The starting design is a nanobody that meets its target, a DUF3240 domain-containing protein, with all three CDR loops and part of its framework.

Target: MIIITKIKFNVTLGLENSNWDLFCIEKELELDFIPDIEDIIEDNGLHFKIESRKFNILERYVTIYLKDYTLINDTVKKDVLKRMEDSGWYYRDPAAYKLLEL

Starting nanobody: QVQLVEYGGGSVQAGGYLRLSCVASGSISRILFMGWYRQAPGKERELVASIDGLDRTYYADSVKGRFTISRDNAKNTVYLQMNSLKPEDTAVYYCAALAKEGGYSSYWGQGTQVTVSS

The two are predicted to dock like this:
Amino acid sequence: MIIITKIKFNVTLGLENSNWDLFCIEKELELDFIPDIEDIIEDNGLHFKIESRKFNILERYVTIYLKDYTLINDTVKKDVLKRMEDSGWYYRDPAAYKLLEL
Amino acid sequence: QVQLVEYGGGSVQAGGYLRLSCVASGSISRILFMGWYRQAPGKERELVASIDGLDRTYYADSVKGRFTISRDNAKNTVYLQMNSLKPEDTAVYYCAALAKEGGYSSYWGQGTQVTVSS
């Protein structure tokens, strides 16, 4: 029996030495395994390292937080984002940045 | 420490406009998100508008087409242009920021009152 797991990858990107230009990009897929902390995810020529995993019990999925990805300049940023968009990554909806609701 | 200070609140008649600004001071680092929340008496605080590091924006349905969020990174400032104001927009408006520096930190301004009279 093959168990299929719903996985959401999340990574924060930002320009080196920028305080304000951070953003999150995400990709959802299903795998028959759950990658572990320190594993390397290769996608369209890009490499990301897994930093942590969060199991959402109610909605039955796993969020995998990748280590922050630093973009050394605007040229690299454009290339990286194009590769990620071509591979089905999508920008996190700004509404999903939940500050703990008080 | 990051401090957020709101400016531009006040009283206006329905159909009027206001422009809020939120100036971030202190050691600003790694901001993912800045946004405006509002809370009317007896109601829960709600996200009104937000903006991220790619200038991607969100607006609550109740304000779409009337409010515009923008930012000026050189001034560490986020703006909320509020047009065609309605009495239902009366609330305390809070600037908020989410930062990522090893872990997540959230910052809130003290709020500014917006009152829209009919």

Numbering is sequential along each chain and follows no antibody scheme. CDR1 and CDR2 form backbone hydrogen bonds with target Asn19 and Leu22, while CDR1 and framework side chains surround target Trp20. Hydrophobic binder residues also cover target Phe23, Tyr97 and Leu99. All structures and binding effects here are computed, not measured.

Q: What do Y58T in CDR2 and A96V in CDR3 do?

A: They are predicted to be neutral and are not kept. The smaller Thr58 trades target Ala95 for Pro94, and position 96 gives up only a glancing contact with target Leu99.

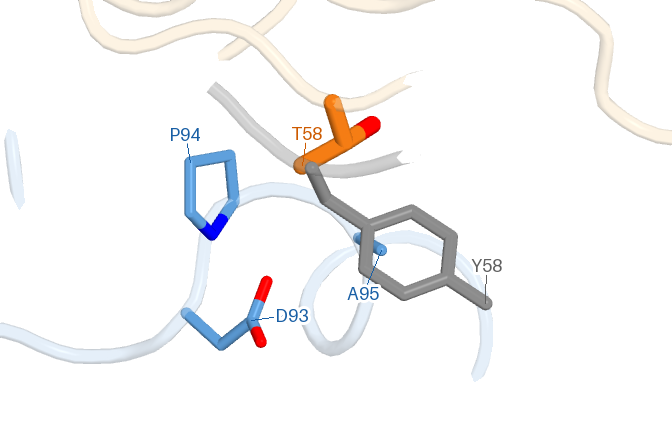
Y58T near target Pro94 and Ala95, with the old side chain gray, the new one orange and target residues blue. The close-ups each come from a single predicted structure, whose polar contacts are dashed; the description keeps to bonds found in a majority of the models.

Q: How does S29R in CDR1 fare with L54T in CDR2?

A: Computed binding is about unchanged, so the starting design remains the current lead. Position 29 still only grazes target Asn19, and Thr54 rests against target Phe23 and Tyr91 as leucine does.

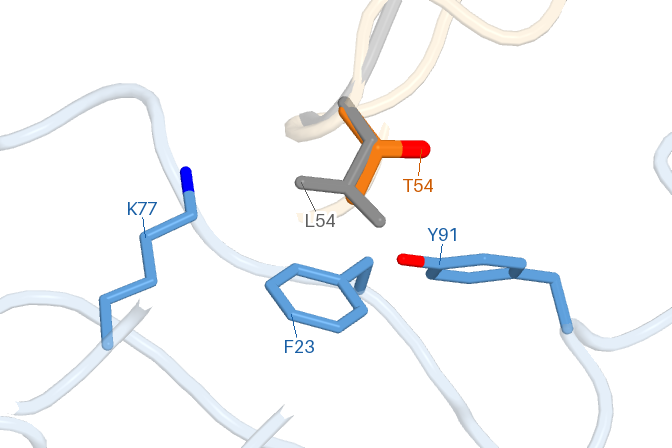
L54T beside target Phe23, Lys77 and Tyr91.

Q: What about F33V in CDR1 with Y58M?

A: The calculation has no preference, and neither is retained. Val33 keeps target Tyr97 but falls short of Leu99, while Met58 spans target Pro94 and Ala95, possibly compensating.

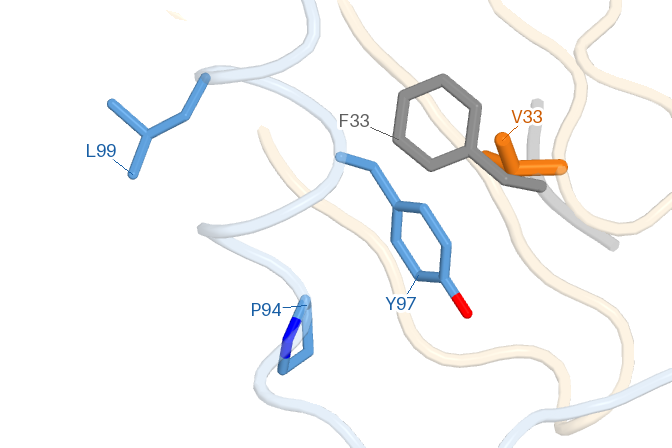
F33V with target Pro94, Tyr97 and Leu99.

Q: What follows from S29D plus L98A in CDR3?

A: The modelled interface is about as good, and the current lead stays. Ala98 gives up leucine's packing against target Tyr97 and Leu99. Binder Arg30 and Ile31 lose backbone hydrogen bonds to target Asn19, but new contacts with target Asn19 and Trp20 may offset these losses.

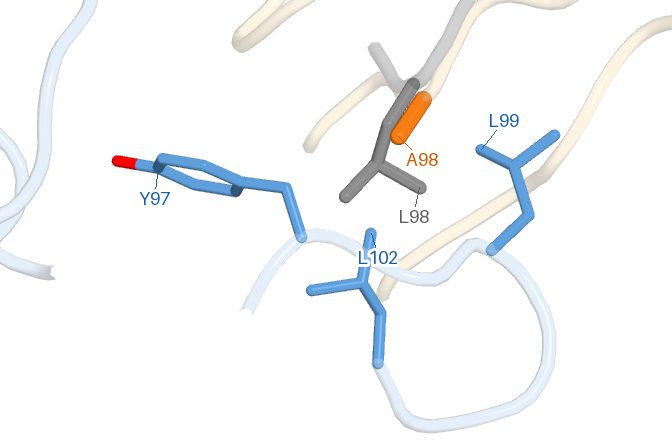
L98A near target Tyr97, Leu99 and Leu102.

Q: How does L54V with Y104N in CDR3 compare?

A: This mutant is predicted to bind worse. Val54 still meets target Phe23 and Tyr91, and position 104 has no stable contact before or after. Binder Leu32 loses target Phe23, but the contacts do not reveal which substitution is responsible.

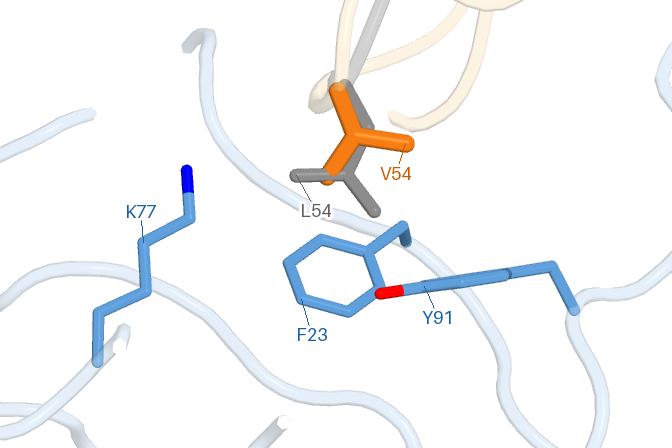
L54V beside target Phe23, Lys77 and Tyr91.

Q: What happens with L54F and Y58F, both in CDR2?

A: Computed binding goes down, and the nanobody cannot be placed reliably. A ring may be too bulky where Leu54 meets target Phe23 and Tyr91, but that is conjecture.

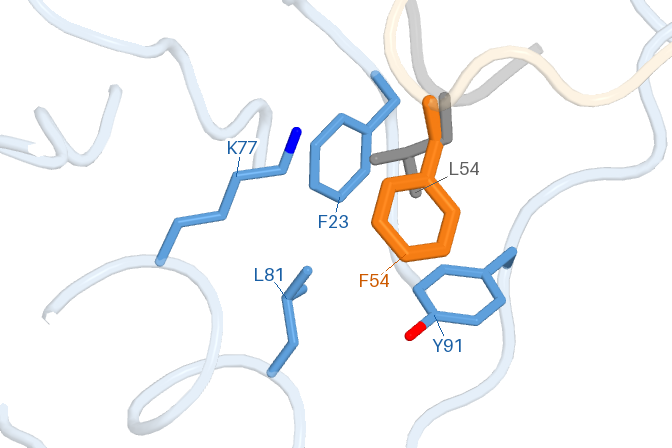
L54F among target Phe23, Lys77, Leu81 and Tyr91.

Q: What is the effect of L32F and F33Y in CDR1?

A: The calculation disfavors them. Phe32 exchanges target Phe23 for Cys24, and Tyr33 adds target Pro94. Binder Arg30 and Ile31 lose their backbone bonds to target Asn19, suggesting that the extra bulk displaces the loop.

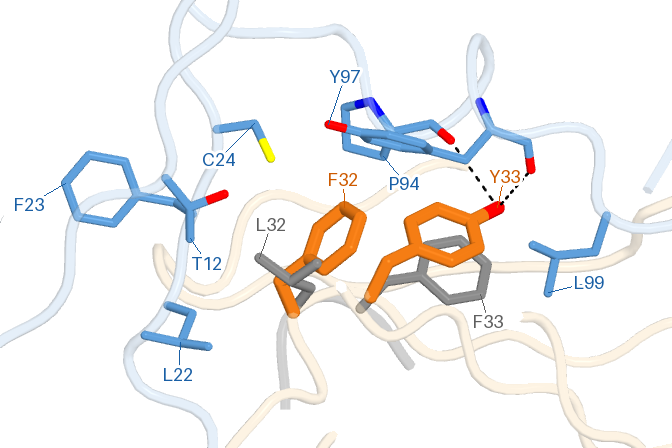
L32F and F33Y with target Phe23, Cys24, Pro94 and Tyr97.

Q: How do G53N and L54A in CDR2 fare?

A: They are predicted to be strongly deleterious. Gly53 normally bonds to the backbone of target Leu22, where a side chain may not fit, and alanine offers less packing surface than Leu54. No dependable arrangement emerges to check either idea.

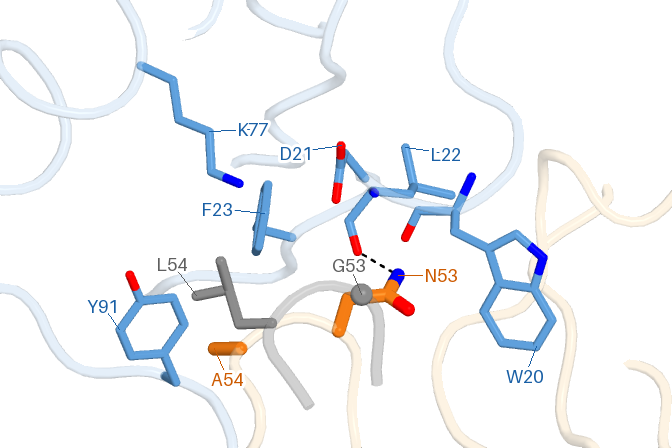
G53N and L54A near target Leu22, Phe23 and Tyr91.

Q: What about L32N with R56I in CDR2?

A: Computed binding falls sharply, leaving the binding geometry uncertain. Polar asparagine probably suits target Leu22, Phe23 and Tyr97 less than leucine does, though replacing Arg56, which lies against target Tyr91 and Pro94, may also matter.

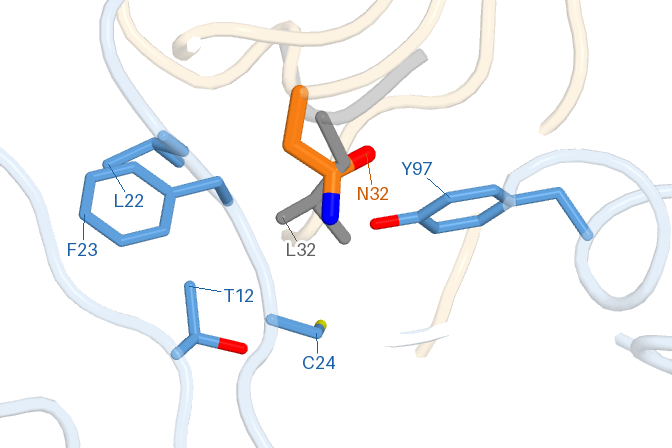
L32N among target Leu22, Phe23 and Tyr97.

Q: What does F33I do together with S105K in CDR3?

A: The mutant is predicted to bind better and becomes the current lead. Ile33 keeps target Tyr97 and swaps Leu99 for Pro94, while binder Tyr37 gains target Leu100. Branched isoleucine may fit this nonpolar patch well. Lys105 makes no lasting contact, but its contribution cannot be excluded.

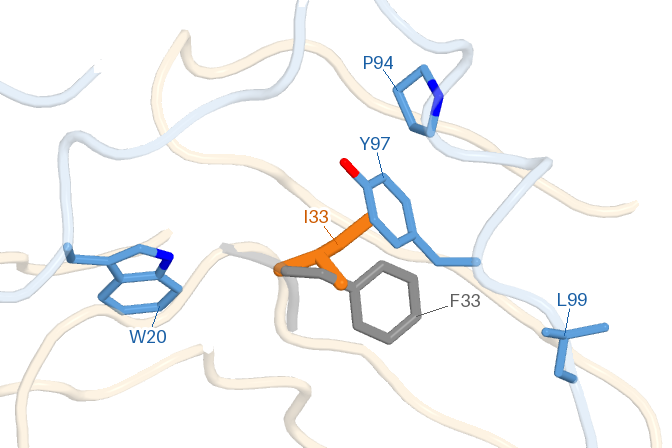
F33I with target Pro94, Tyr97 and Leu99.

Q: What comes of L32T with D52A in CDR2?

A: The modelled interface deteriorates greatly. The shorter Thr32 holds target Leu22 but loses Phe23 and Cys24, and backbone bonds to target Asn19 and Leu22 disappear. Asp52 only brushes the target, though it could support the shape of CDR2.

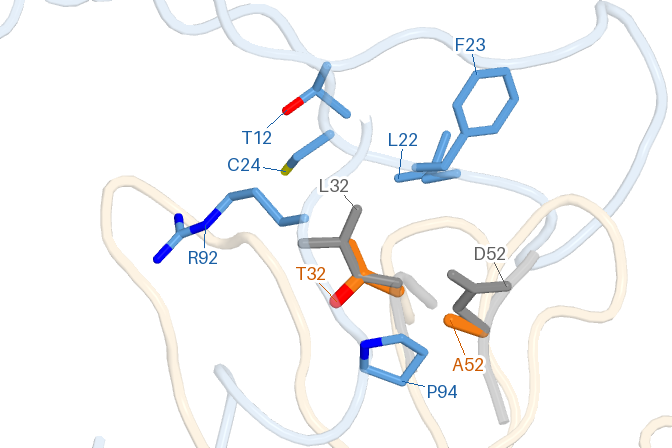
L32T and D52A near target Leu22, Phe23, Cys24 and Pro94.

Q: How do I33F and M34V in CDR1, L54N in CDR2 and S106G in CDR3 fare together?

A: Computed binding goes up, and all four enter the current lead. Asn54 keeps target Phe23 and replaces Tyr91 packing with a hydrogen bond to target Lys77, which leucine's side chain cannot make. Val34 stays on target Trp20, and binder Ala24 and Ile28 join it, perhaps because valine leaves more room. Phe33 returns from target Pro94 to Leu99, and Gly106 remains peripheral. No single substitution can be credited.

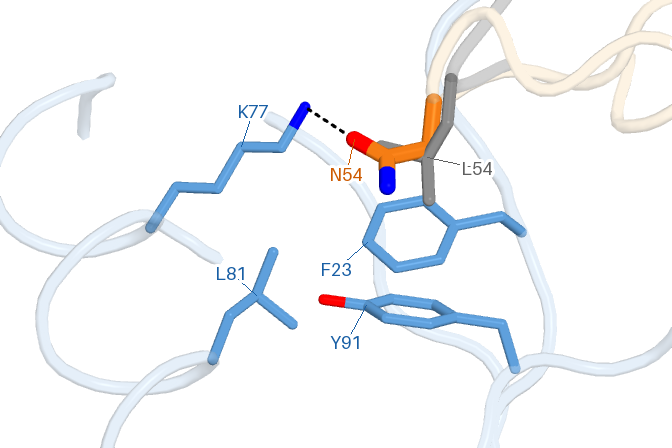
L54N beside target Phe23, Lys77 and Tyr91.

Q: What happens when F33I is paired with A97V in CDR3?

A: The calculation favors the pair, and both are carried forward. Ile33 now contacts target Pro94, Tyr97 and Leu99 together. Binder Ser50 gains a hydrogen bond to the target Pro94 backbone, and binder Arg45 reaches target Leu100. Val97, like alanine, only skims target Leu99, so any effect it has may be indirect.

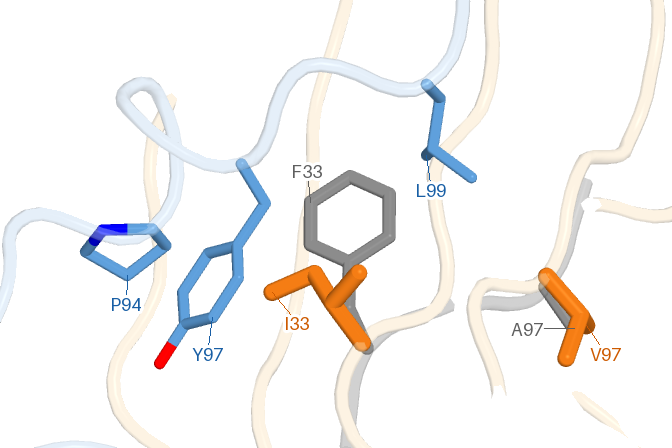
F33I and A97V with target Pro94, Tyr97 and Leu99.

Q: What about T57V in CDR2 with Y104I?

A: These are predicted to be neutral and are left behind. Both positions hardly engage the target, which probably explains the tolerance, although contacts elsewhere with target Leu100 and Leu102 lapse.

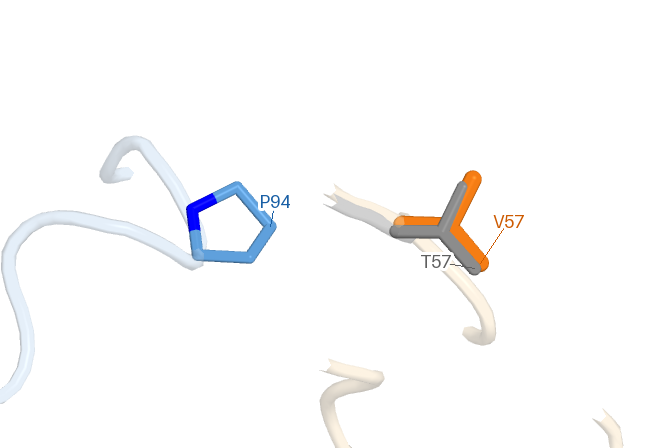
T57V near target Pro94.

Q: How do S50Y and R56K in CDR2 compare with the current lead?

A: The mutant is predicted to bind worse. Lys56 preserves contact with target Tyr91, but Tyr50 exchanges serine's hydrogen bond for packing against target Pro94 and Tyr97. Its ring may crowd binder Ile33, which loses target Pro94 and Leu99.

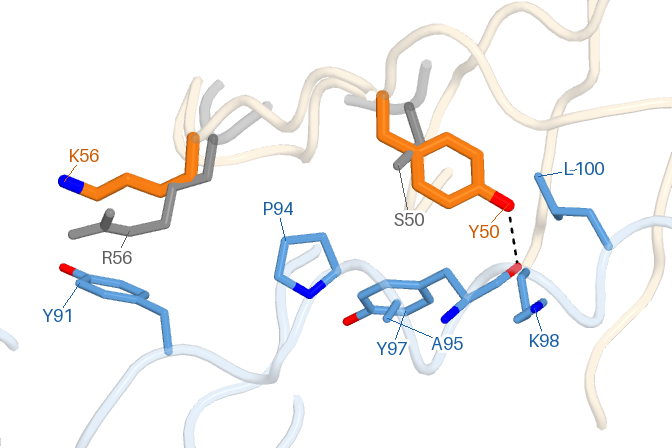
S50Y and R56K with target Tyr91, Pro94 and Tyr97.

Q: What do I33K and Y104F do?

A: Computed binding drops steeply. Lys33 abandons target Pro94 and Leu99 and scarcely reaches Tyr97, while Phe104 stays marginal. A charge facing this hydrophobic patch is the likelier cause.

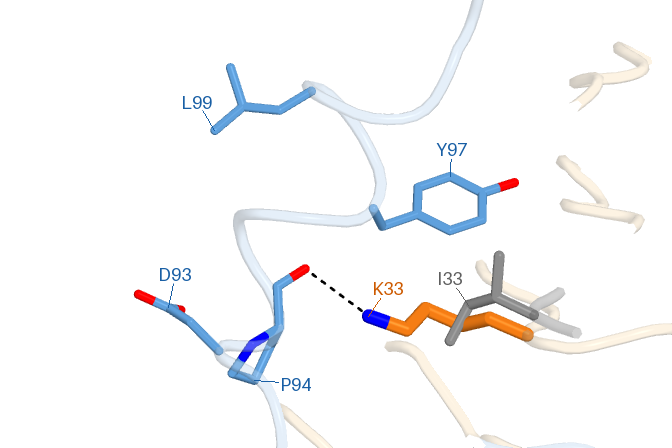
I33K near target Pro94, Tyr97 and Leu99.

The best design carries F33I, M34V, L54N, A97V, S105K and S106G. It is predicted to bind far better than the start, with a confidently modelled interface.

Final nanobody: QVQLVEYGGGSVQAGGYLRLSCVASGSISRILIVGWYRQAPGKERELVASIDGNDRTYYADSVKGRFTISRDNAKNTVYLQMNSLKPEDTAVYYCAVLAKEGGYKGYWGQGTQVTVSS

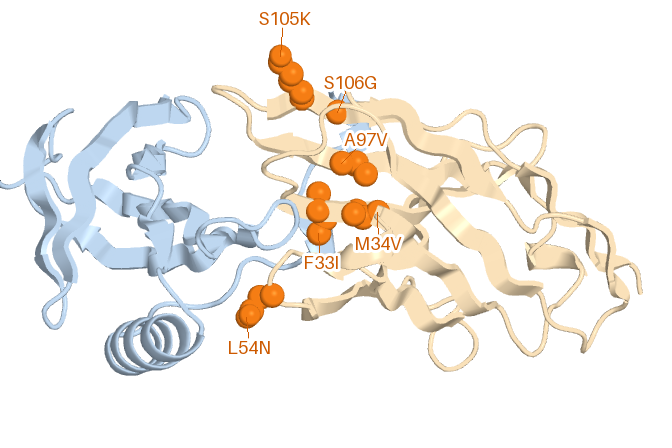
The final complex, with the target pale blue, the binder pale orange and side chains that differ from the start as orange spheres.

The predictions favor a binder that bonds backbone to backbone with target Asn19 and Leu22 through Arg30, Ile31 and Gly53, and surrounds target Trp20 with aliphatic residues such as Ala24, Ile28 and Val34. Binder Arg30 and Lys100 form salt bridges with target Asp68, and Arg71 with target Asp21, while binder Tyr37 and Trp108 cover target Leu99 and Leu100, though these five residues are never varied.

Because substitutions come in groups, the preferences at individual binder positions are inferred. They point to leucine at 32, a hydrophobic residue such as isoleucine at 33, and compact hydrogen-bonding residues, serine at 50 and asparagine at 54. Positions 29 and 57 appear tolerant. The calculations discourage polar or aromatic replacements at 32, lysine at 33, a side chain at 53, and large rings at 50 or 54.